# Designing a minibinder for a DUF4440 domain-containing protein

Our target was a DUF4440 domain-containing protein from Xanthomonadales.

Target sequence: MTAAECAVWQRELGFSDSVANHDAKAFAAYLHPGAVFIDDGGVARGAPAVIAKWAPLVRGDGVRLRWHPERVVIGGDPDTALSMGPYWFDDPKQTAEPRFRVGRFISTWKRDRHGVWHVLFDGGGGSQPQPATTEQMLALQAKLPKTCAP

Starting binder: MRKKGRKFTLEDFIELLEEKGSLTDAMEEIQNDPELQREFQSILEGIEDEDDKTAILIALAIGEIDLEKAIKELKKFAKQ

Structure prediction before any mutation:
């Protein structure tokens, strides 16, 4: 990965961590004002709509959603990046296996005039998430890159 | 109130928040009206200072926990 791609990788990790840490201020700060998030429940257009829709996830109400970047690429526009990797979620009140669901995300990031990357688009990779046991989820996590290499 | 030559403003949004009592309900109304959605997005994109954009989004995130505090913060930007 290039240095710019690694910067996006780090931003995607921090974005996932904002949800994990229930940090609504950090979550909001990662969003491009014009962000569009899409899932099976529909389209959230603009960062305020994204904040409203994701607030239960960020607060930790119900399911726990986590994700991790696996690949970041920058193409012909140096201020636009594509990020992708696995996501997983579970309901902490349920312990029966398979307790997780695993899917893949695709996000687009935009660099502003100060060199800061914000998420512009976010959605799934086109497939429904699949059930996974705790053991399968841990094996998935163990294969993920812990750092990016410029 | 609007659409016939009167642009939707940040003050109008604050009034909608006060009226609805939640960001979720306010955003449902905005998203169900494509012209209103475009006008609201134009307010956000029209803010030149990146720190101000971030502060507004942080205020909205606070609004899911403490709407009165969020409205207080948003009002600082509506006077610009």
């Amino acid at each position: 990965m290039t240095a710019a791609e690694c910067a996006v990788w780090q931003r995607e990790l921090g974005f996932s961590d904002s949800v994990a840490n229930h940090d609504a201020k950090a979550f909001a700060a990662y969003l491009h004002p014009g962000a569009v998030f899409i899932d099976d429940g529909g389209v959230a257009r603009g960062a305020p709509a994204v904040i409203a829709k994701w607030a239960p996830l960020v607060r930790g109400d119900g399911v726990r959603l986590r994700w991790h970047p696996e690949r970041v690429v920058i193409g012909g526009d140096p201020d636009t990046a594509l990020s992708m990797g696995p996501y997983w979620f579970d309901d902490p009140k349920q312990t029966a296996e398979p307790r997780f669901r695993v899917g893949r995300f695709i996000s687009t990031w935009k660099r502003d005039r100060h060199g800061v990357w914000h998420v512009l688009f976010d959605g799934g990779g086109g497939s429904q998430p699949q059930p996974a046991t705790t053991e399968q989820m841990l094996a998935l996590q163990a294969k993920l890159p812990k750092t990016c290499a410029p | 109130m609007r659409k016939k030559g009167r642009k939707f403003t940040l003050e109008d949004f604050i009034e909608l928040l006060e009226e609805k009592g939640s960001l979720t309900d306010a955003m449902e109304e905005i998203q169900n009206d494509p012209e209103l959605q475009r006008e609201f997005q134009s307010i956000l994109e029209g803010i030149e200072d990146e720190d101000d954009k971030t502060a507004i989004l942080i205020a909205l995130a606070i609004g899911e926990i403490d709407l009165e505090k969020a409205i207080k913060e948003l009002k600082k930007f509506a006077k610009q």

None of these binders was made or tested, so every structure and binding effect here is a computed prediction.

## Binder helices 3 and 4

We began with L57K, in the binder's helix 4. The starting design had no reliable placement on the target, so L57 had no contacts we could name. The variant was predicted to bind more weakly. Its placement was equally uncertain, leaving no contacts to explain the cost of trading leucine for a charged side chain.

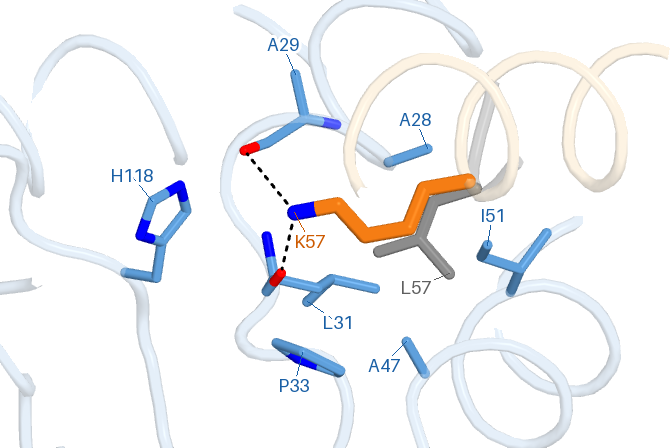
Binder mutation L57K, with the old side chain in gray, the new one in orange and target residues, including L31, A47 and I51, in blue. The close-ups each come from a single predicted structure, whose polar contacts are dashed; the description keeps to bonds found in a majority of the models.

T54V, on the same helix, exchanged a hydroxyl for a methyl group at another position without known partners. Predicted binding was weaker than for the starting design, still our baseline. This variant also failed to settle on the target, so the cause stayed open.

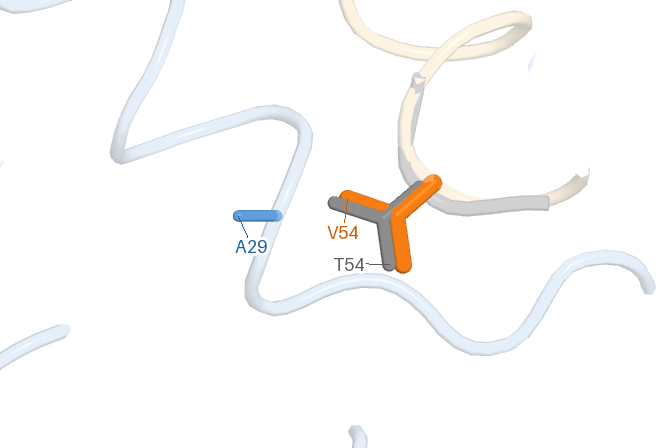
Binder mutation T54V beside target A29.

Next, L60Y put an aromatic ring in place of a helix 4 leucine whose contacts were likewise unknown. The variant was expected to bind more weakly. Without a dependable model of the complex, we could not tell whether the added bulk was responsible.

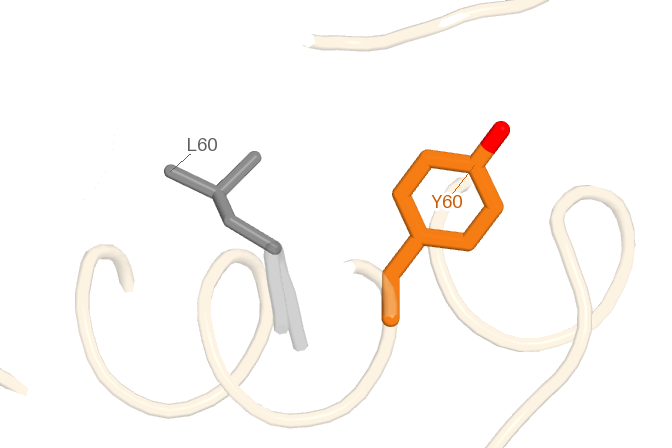
Binder mutation L60Y, with the old binder laid onto the new pose and no target residue close enough to draw.

In helix 3, L44N made a hydrophobic residue polar, again with no established contact beforehand. The binder was computed to bind more weakly, and its position remained unresolved. Asparagine generally suits helices less well than leucine, so the cost may have been to the binder's own fold.

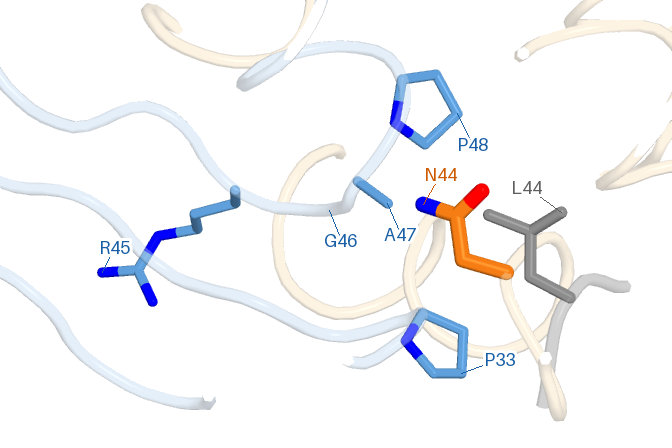
Binder mutation L44N with target P33 and the stretch from R45 to P48.

Back in helix 4, I65E replaced an isoleucine of unknown contacts with an acid. This variant was predicted to bind more tightly, and it became the baseline. The binder now had a defined position, with its E65 just grazing target R59. Attraction between opposite charges may have helped, though so slight a contact was thin evidence.

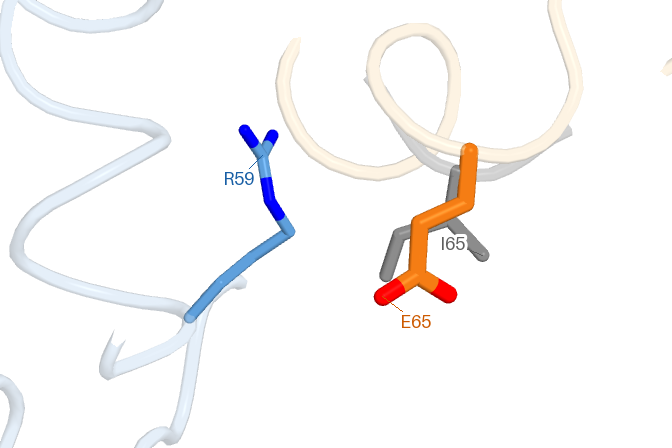
Binder mutation I65E beside target R59.

## Around target R45 and P48, and the binder's periphery

Binder Q37, in helix 3, formed a hydrogen bond to the backbone of target R45. Q37N kept the amide and shortened the side chain by one carbon. The prediction was for much weaker binding. The complex lost its defined arrangement, suggesting that reach mattered here.

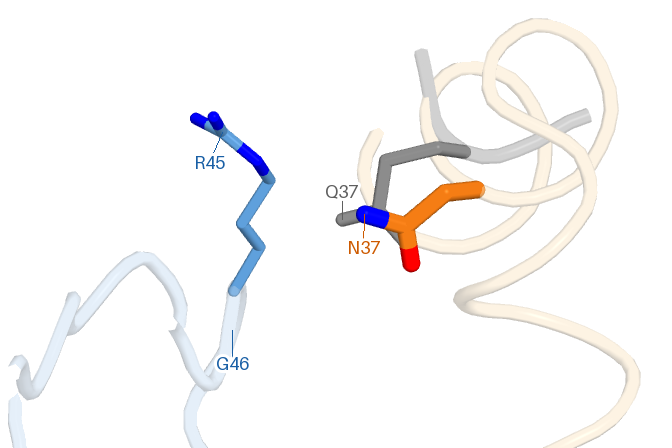
Binder mutation Q37N with target R45 and G46.

Then Q31L, Q41E, L44F and E64D came together. In the baseline, binder Q31 and Q41 hydrogen-bonded to the target backbone at R45 and P33, respectively, while binder L44 rested on target P48 and binder E64 on target A55. The combination was predicted to bind far more weakly, and it could no longer be placed reliably. Lost hydrogen bonds, crowding by the ring or a shorter acid could each have contributed, but we could not separate them.

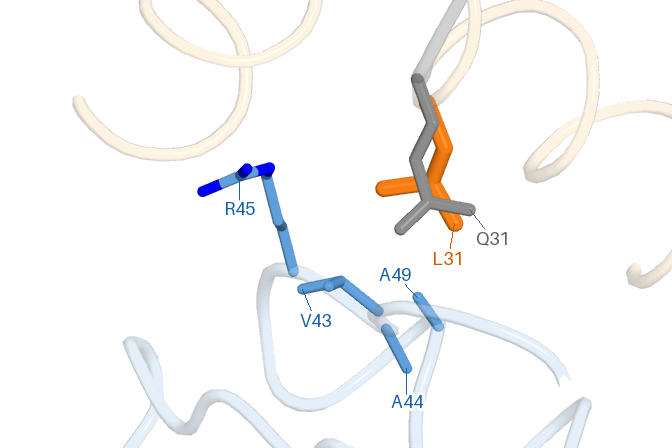
Binder mutation Q31L, with the variant laid onto the earlier design's pose, near target V43, A44, R45 and A49.

Another variant combined R6E, F40L, D51E and I58V. Binder R6, in a loop, and D51, in helix 4, had no lasting target contacts; binder F40 lay against target P48, and binder I58 against target K25. This design was computed to bind far more tightly, and all four mutations entered the baseline. The smaller L40 and V58 kept the same partners, E6 and E51 still had none, and binder M27 gained a contact with target A52. Trimming hydrophobic side chains may have improved the fit, but no single mutation could take the credit.

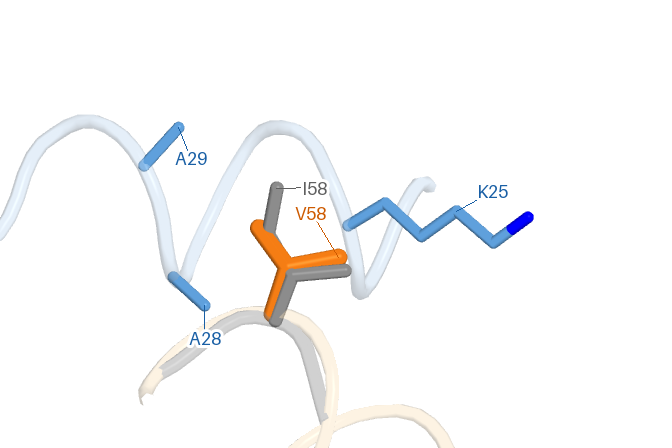
Binder mutation I58V with target K25, A28 and A29.

At the binder's N-terminus, M1K changed a loop residue that did not consistently meet the target. Predicted binding was essentially unchanged, and the baseline kept methionine. Lysine found no partner either, which probably explained the indifference.

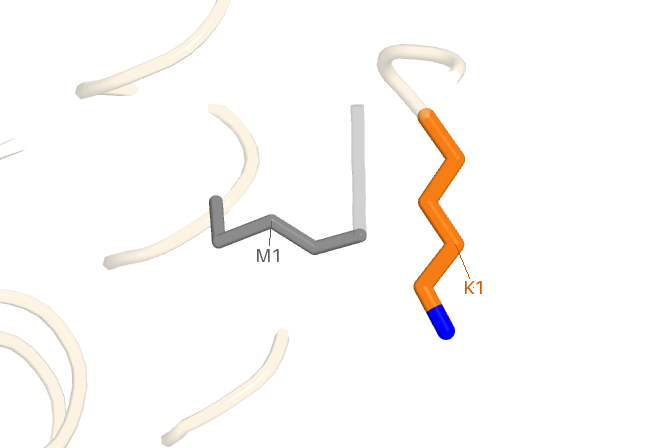
Binder mutation M1K, with the old binder laid onto the new pose and no target residue within drawing range.

Q37S put a small hydroxyl side chain where glutamine both leaned on target R45 and hydrogen-bonded to its backbone. The variant was predicted to bind much more weakly. Serine made no persistent contact, and binder E45 also lost its hydrogen bond to the backbone of target G34. Like asparagine, serine seemed too short, and the effect apparently spread along the interface.

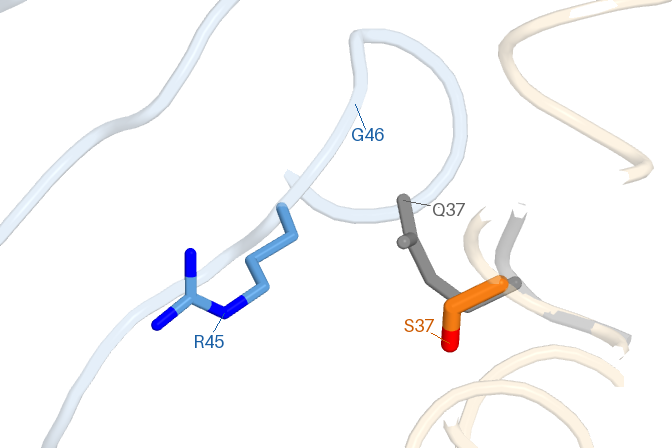
Binder mutation Q37S with target R45 and G46.

## The target's arginines: R59, R45 and R113

E65M removed the charge from the binder residue that brushed target R59. The variant was expected to bind about as tightly as the baseline, which retained E65. Methionine had no regular target partner, so the earlier gain from I65E may have owed more to removing isoleucine than to adding a charge.

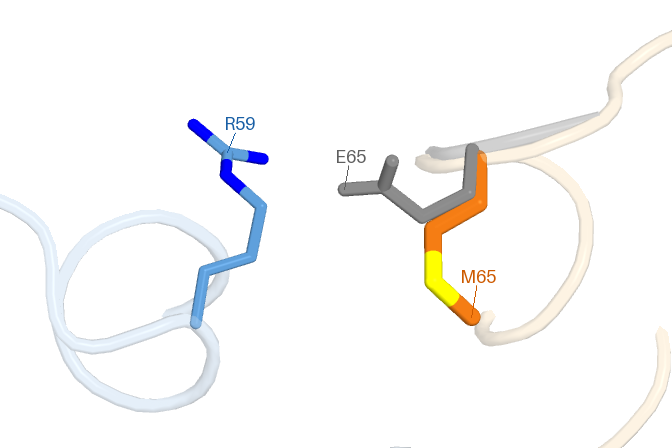
Binder mutation E65M beside target R59.

With Q37K, a long, positively charged side chain replaced the glutamine that lay along target R45 and bonded to its backbone. Modelled binding was far weaker. No dependable arrangement emerged. Length alone was evidently insufficient, and the target's arginine may have repelled the lysine.

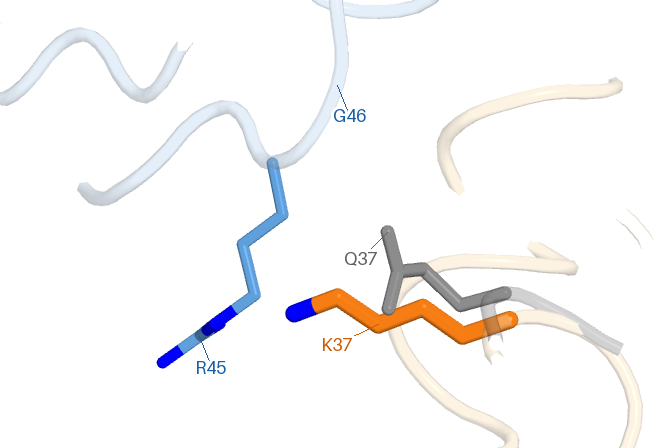
Binder mutation Q37K, with the variant laid onto the earlier design's pose, near target R45 and G46.

E48Q neutralized a binder loop residue that only skimmed target R113. It was predicted to bind more weakly. Yet Q48 made a backbone hydrogen bond with that arginine, so the contacts alone did not explain the result. Perhaps longer-range attraction to the acid was worth more than the added bond.

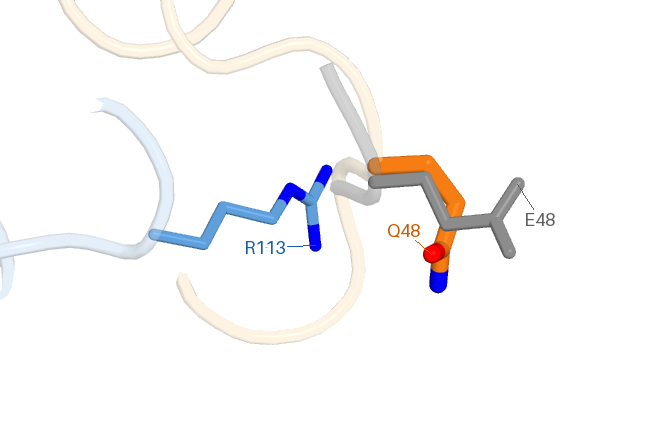
Binder mutation E48Q beside target R113.

In helix 4, E64Y replaced a glutamate that sat against target A55 and formed a salt bridge with target R59. The variant was computed to bind far more weakly, and its placement became uncertain. Tyrosine could not supply the charge pairing, and its ring may also have been too bulky.

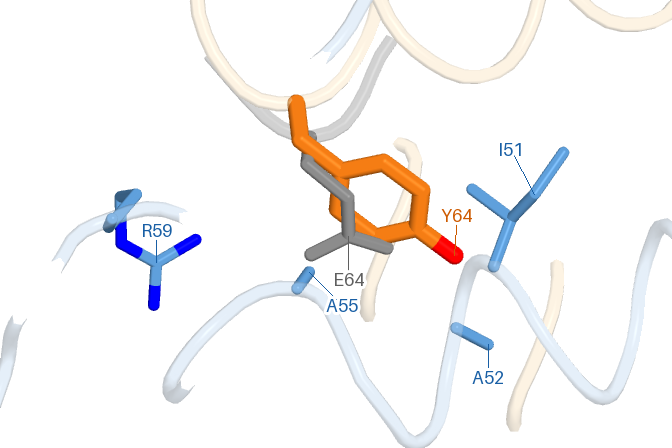
Binder mutation E64Y with target I51, A52, A55 and R59.

E50D shortened another helix 4 acid. Binder E50 formed a salt bridge with target R113 and touched target H114 and D112, despite sharing the latter's negative charge. Predicted binding became much weaker. D50 kept the salt bridge and the contact with H114, even adding a hydrogen bond to it, but stopped packing against D112 while staying near its charge. It may have kept the repulsion without the packing, though this hardly accounted for so large an effect.

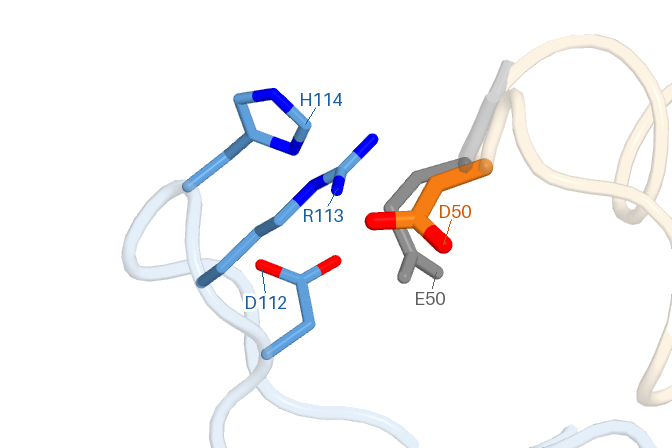
Binder mutation E50D with target D112, R113 and H114.

## Binder helix 5 and the contacts at target K25 and R45

A70G removed a methyl group from helix 5, at a position with no sustained target contact. The variant was predicted to bind more tightly and became the baseline. G70 did not engage the target either, while binder M27 lost its contact with target A52, and binder L57 its contact with target P48. The helices may have shifted, but the contacts offered no explanation for the gain.

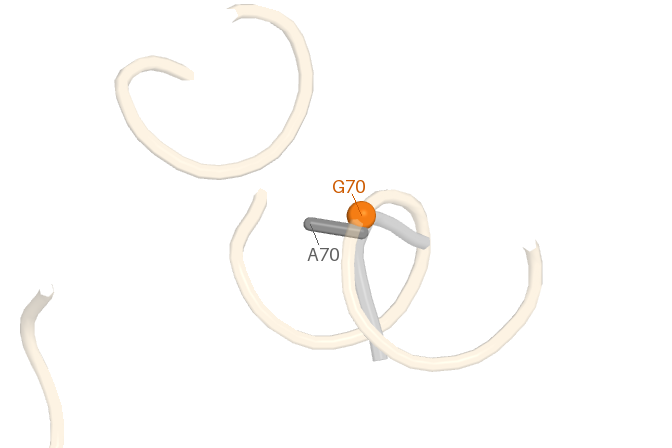
Binder mutation A70G, with no target residue near enough to show.

V58F enlarged the helix 4 residue resting against target K25. Far weaker binding was predicted, and the binder no longer settled into a clear position. Since both isoleucine and valine had fitted here, the ring probably needed more room than the site offered.

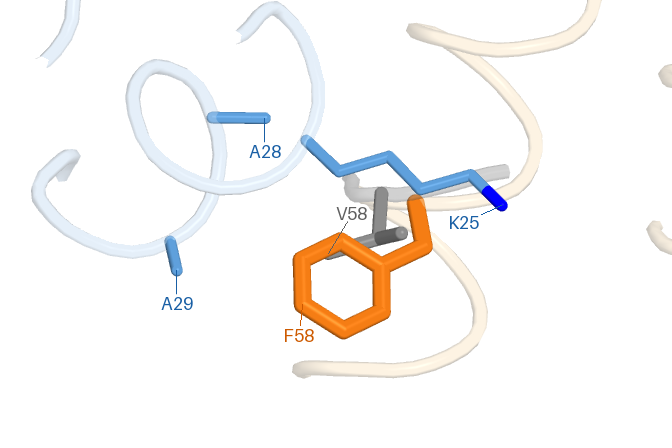
Binder mutation V58F with target K25, A28 and A29.

Q37E swapped amide for acid in the residue that packed against target R45 and hydrogen-bonded to its backbone. Predicted binding stayed about level, and the baseline kept Q37. Glutamate retained the packing without the hydrogen bond. Alongside asparagine, serine and lysine, this suggested that glutamine's length and shape mattered more than that bond, although attraction to the arginine may have compensated for its loss.

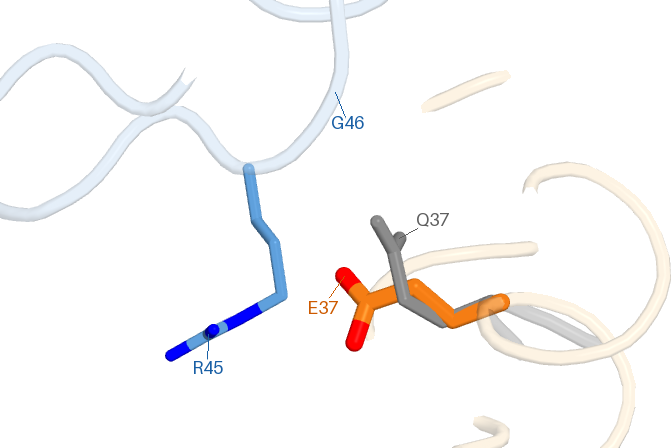
Binder mutation Q37E with target R45 and G46.

## The whole interface

The best design overall carried R6E, F40L, D51E, I58V, I65E and A70G, and was predicted to bind far more tightly than the start.

Final binder: MRKKGEKFTLEDFIELLEEKGSLTDAMEEIQNDPELQRELQSILEGIEDEEDKTAILVALAIGEEDLEKGIKELKKFAKQ

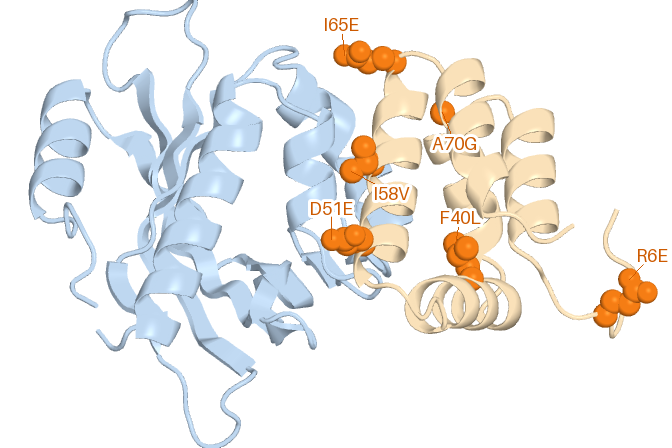
The final complex, with the target in pale blue, the binder in pale orange and side chains that differ from the start as orange spheres.

So what did this target want? The predictions favored aliphatic side chains around target A47 to A52, supplied by binder L23, M27, L44, L57 and L60, with target P48 a common partner. Along helix 4, binder T54 met target A29, A61 met target A24, and V58 and I62 lay against target K25. Several of these positions were never varied, so their preferences rested on the modelled structure alone.

Among the polar contacts, the predictions favored glutamine or glutamate at binder position 37, against target R45. Binder Q41 hydrogen-bonded to the backbone of target P33, a residue that binder K53 also touched. Glutamate was preferred over the alternatives tried at binder positions 48 and 50, facing the target's D112 to H114 stretch, and at 64, beside target A55.

The changes to avoid in the binder, by these predictions, were above all a short or positive side chain at 37, a shorter acid at 50, and aromatic rings at 58 or 64. Neutralizing E48 also carried a predicted cost, as did L44N, T54V, L57K and L60Y, though those four were tried only before the binder had a defined position on the target.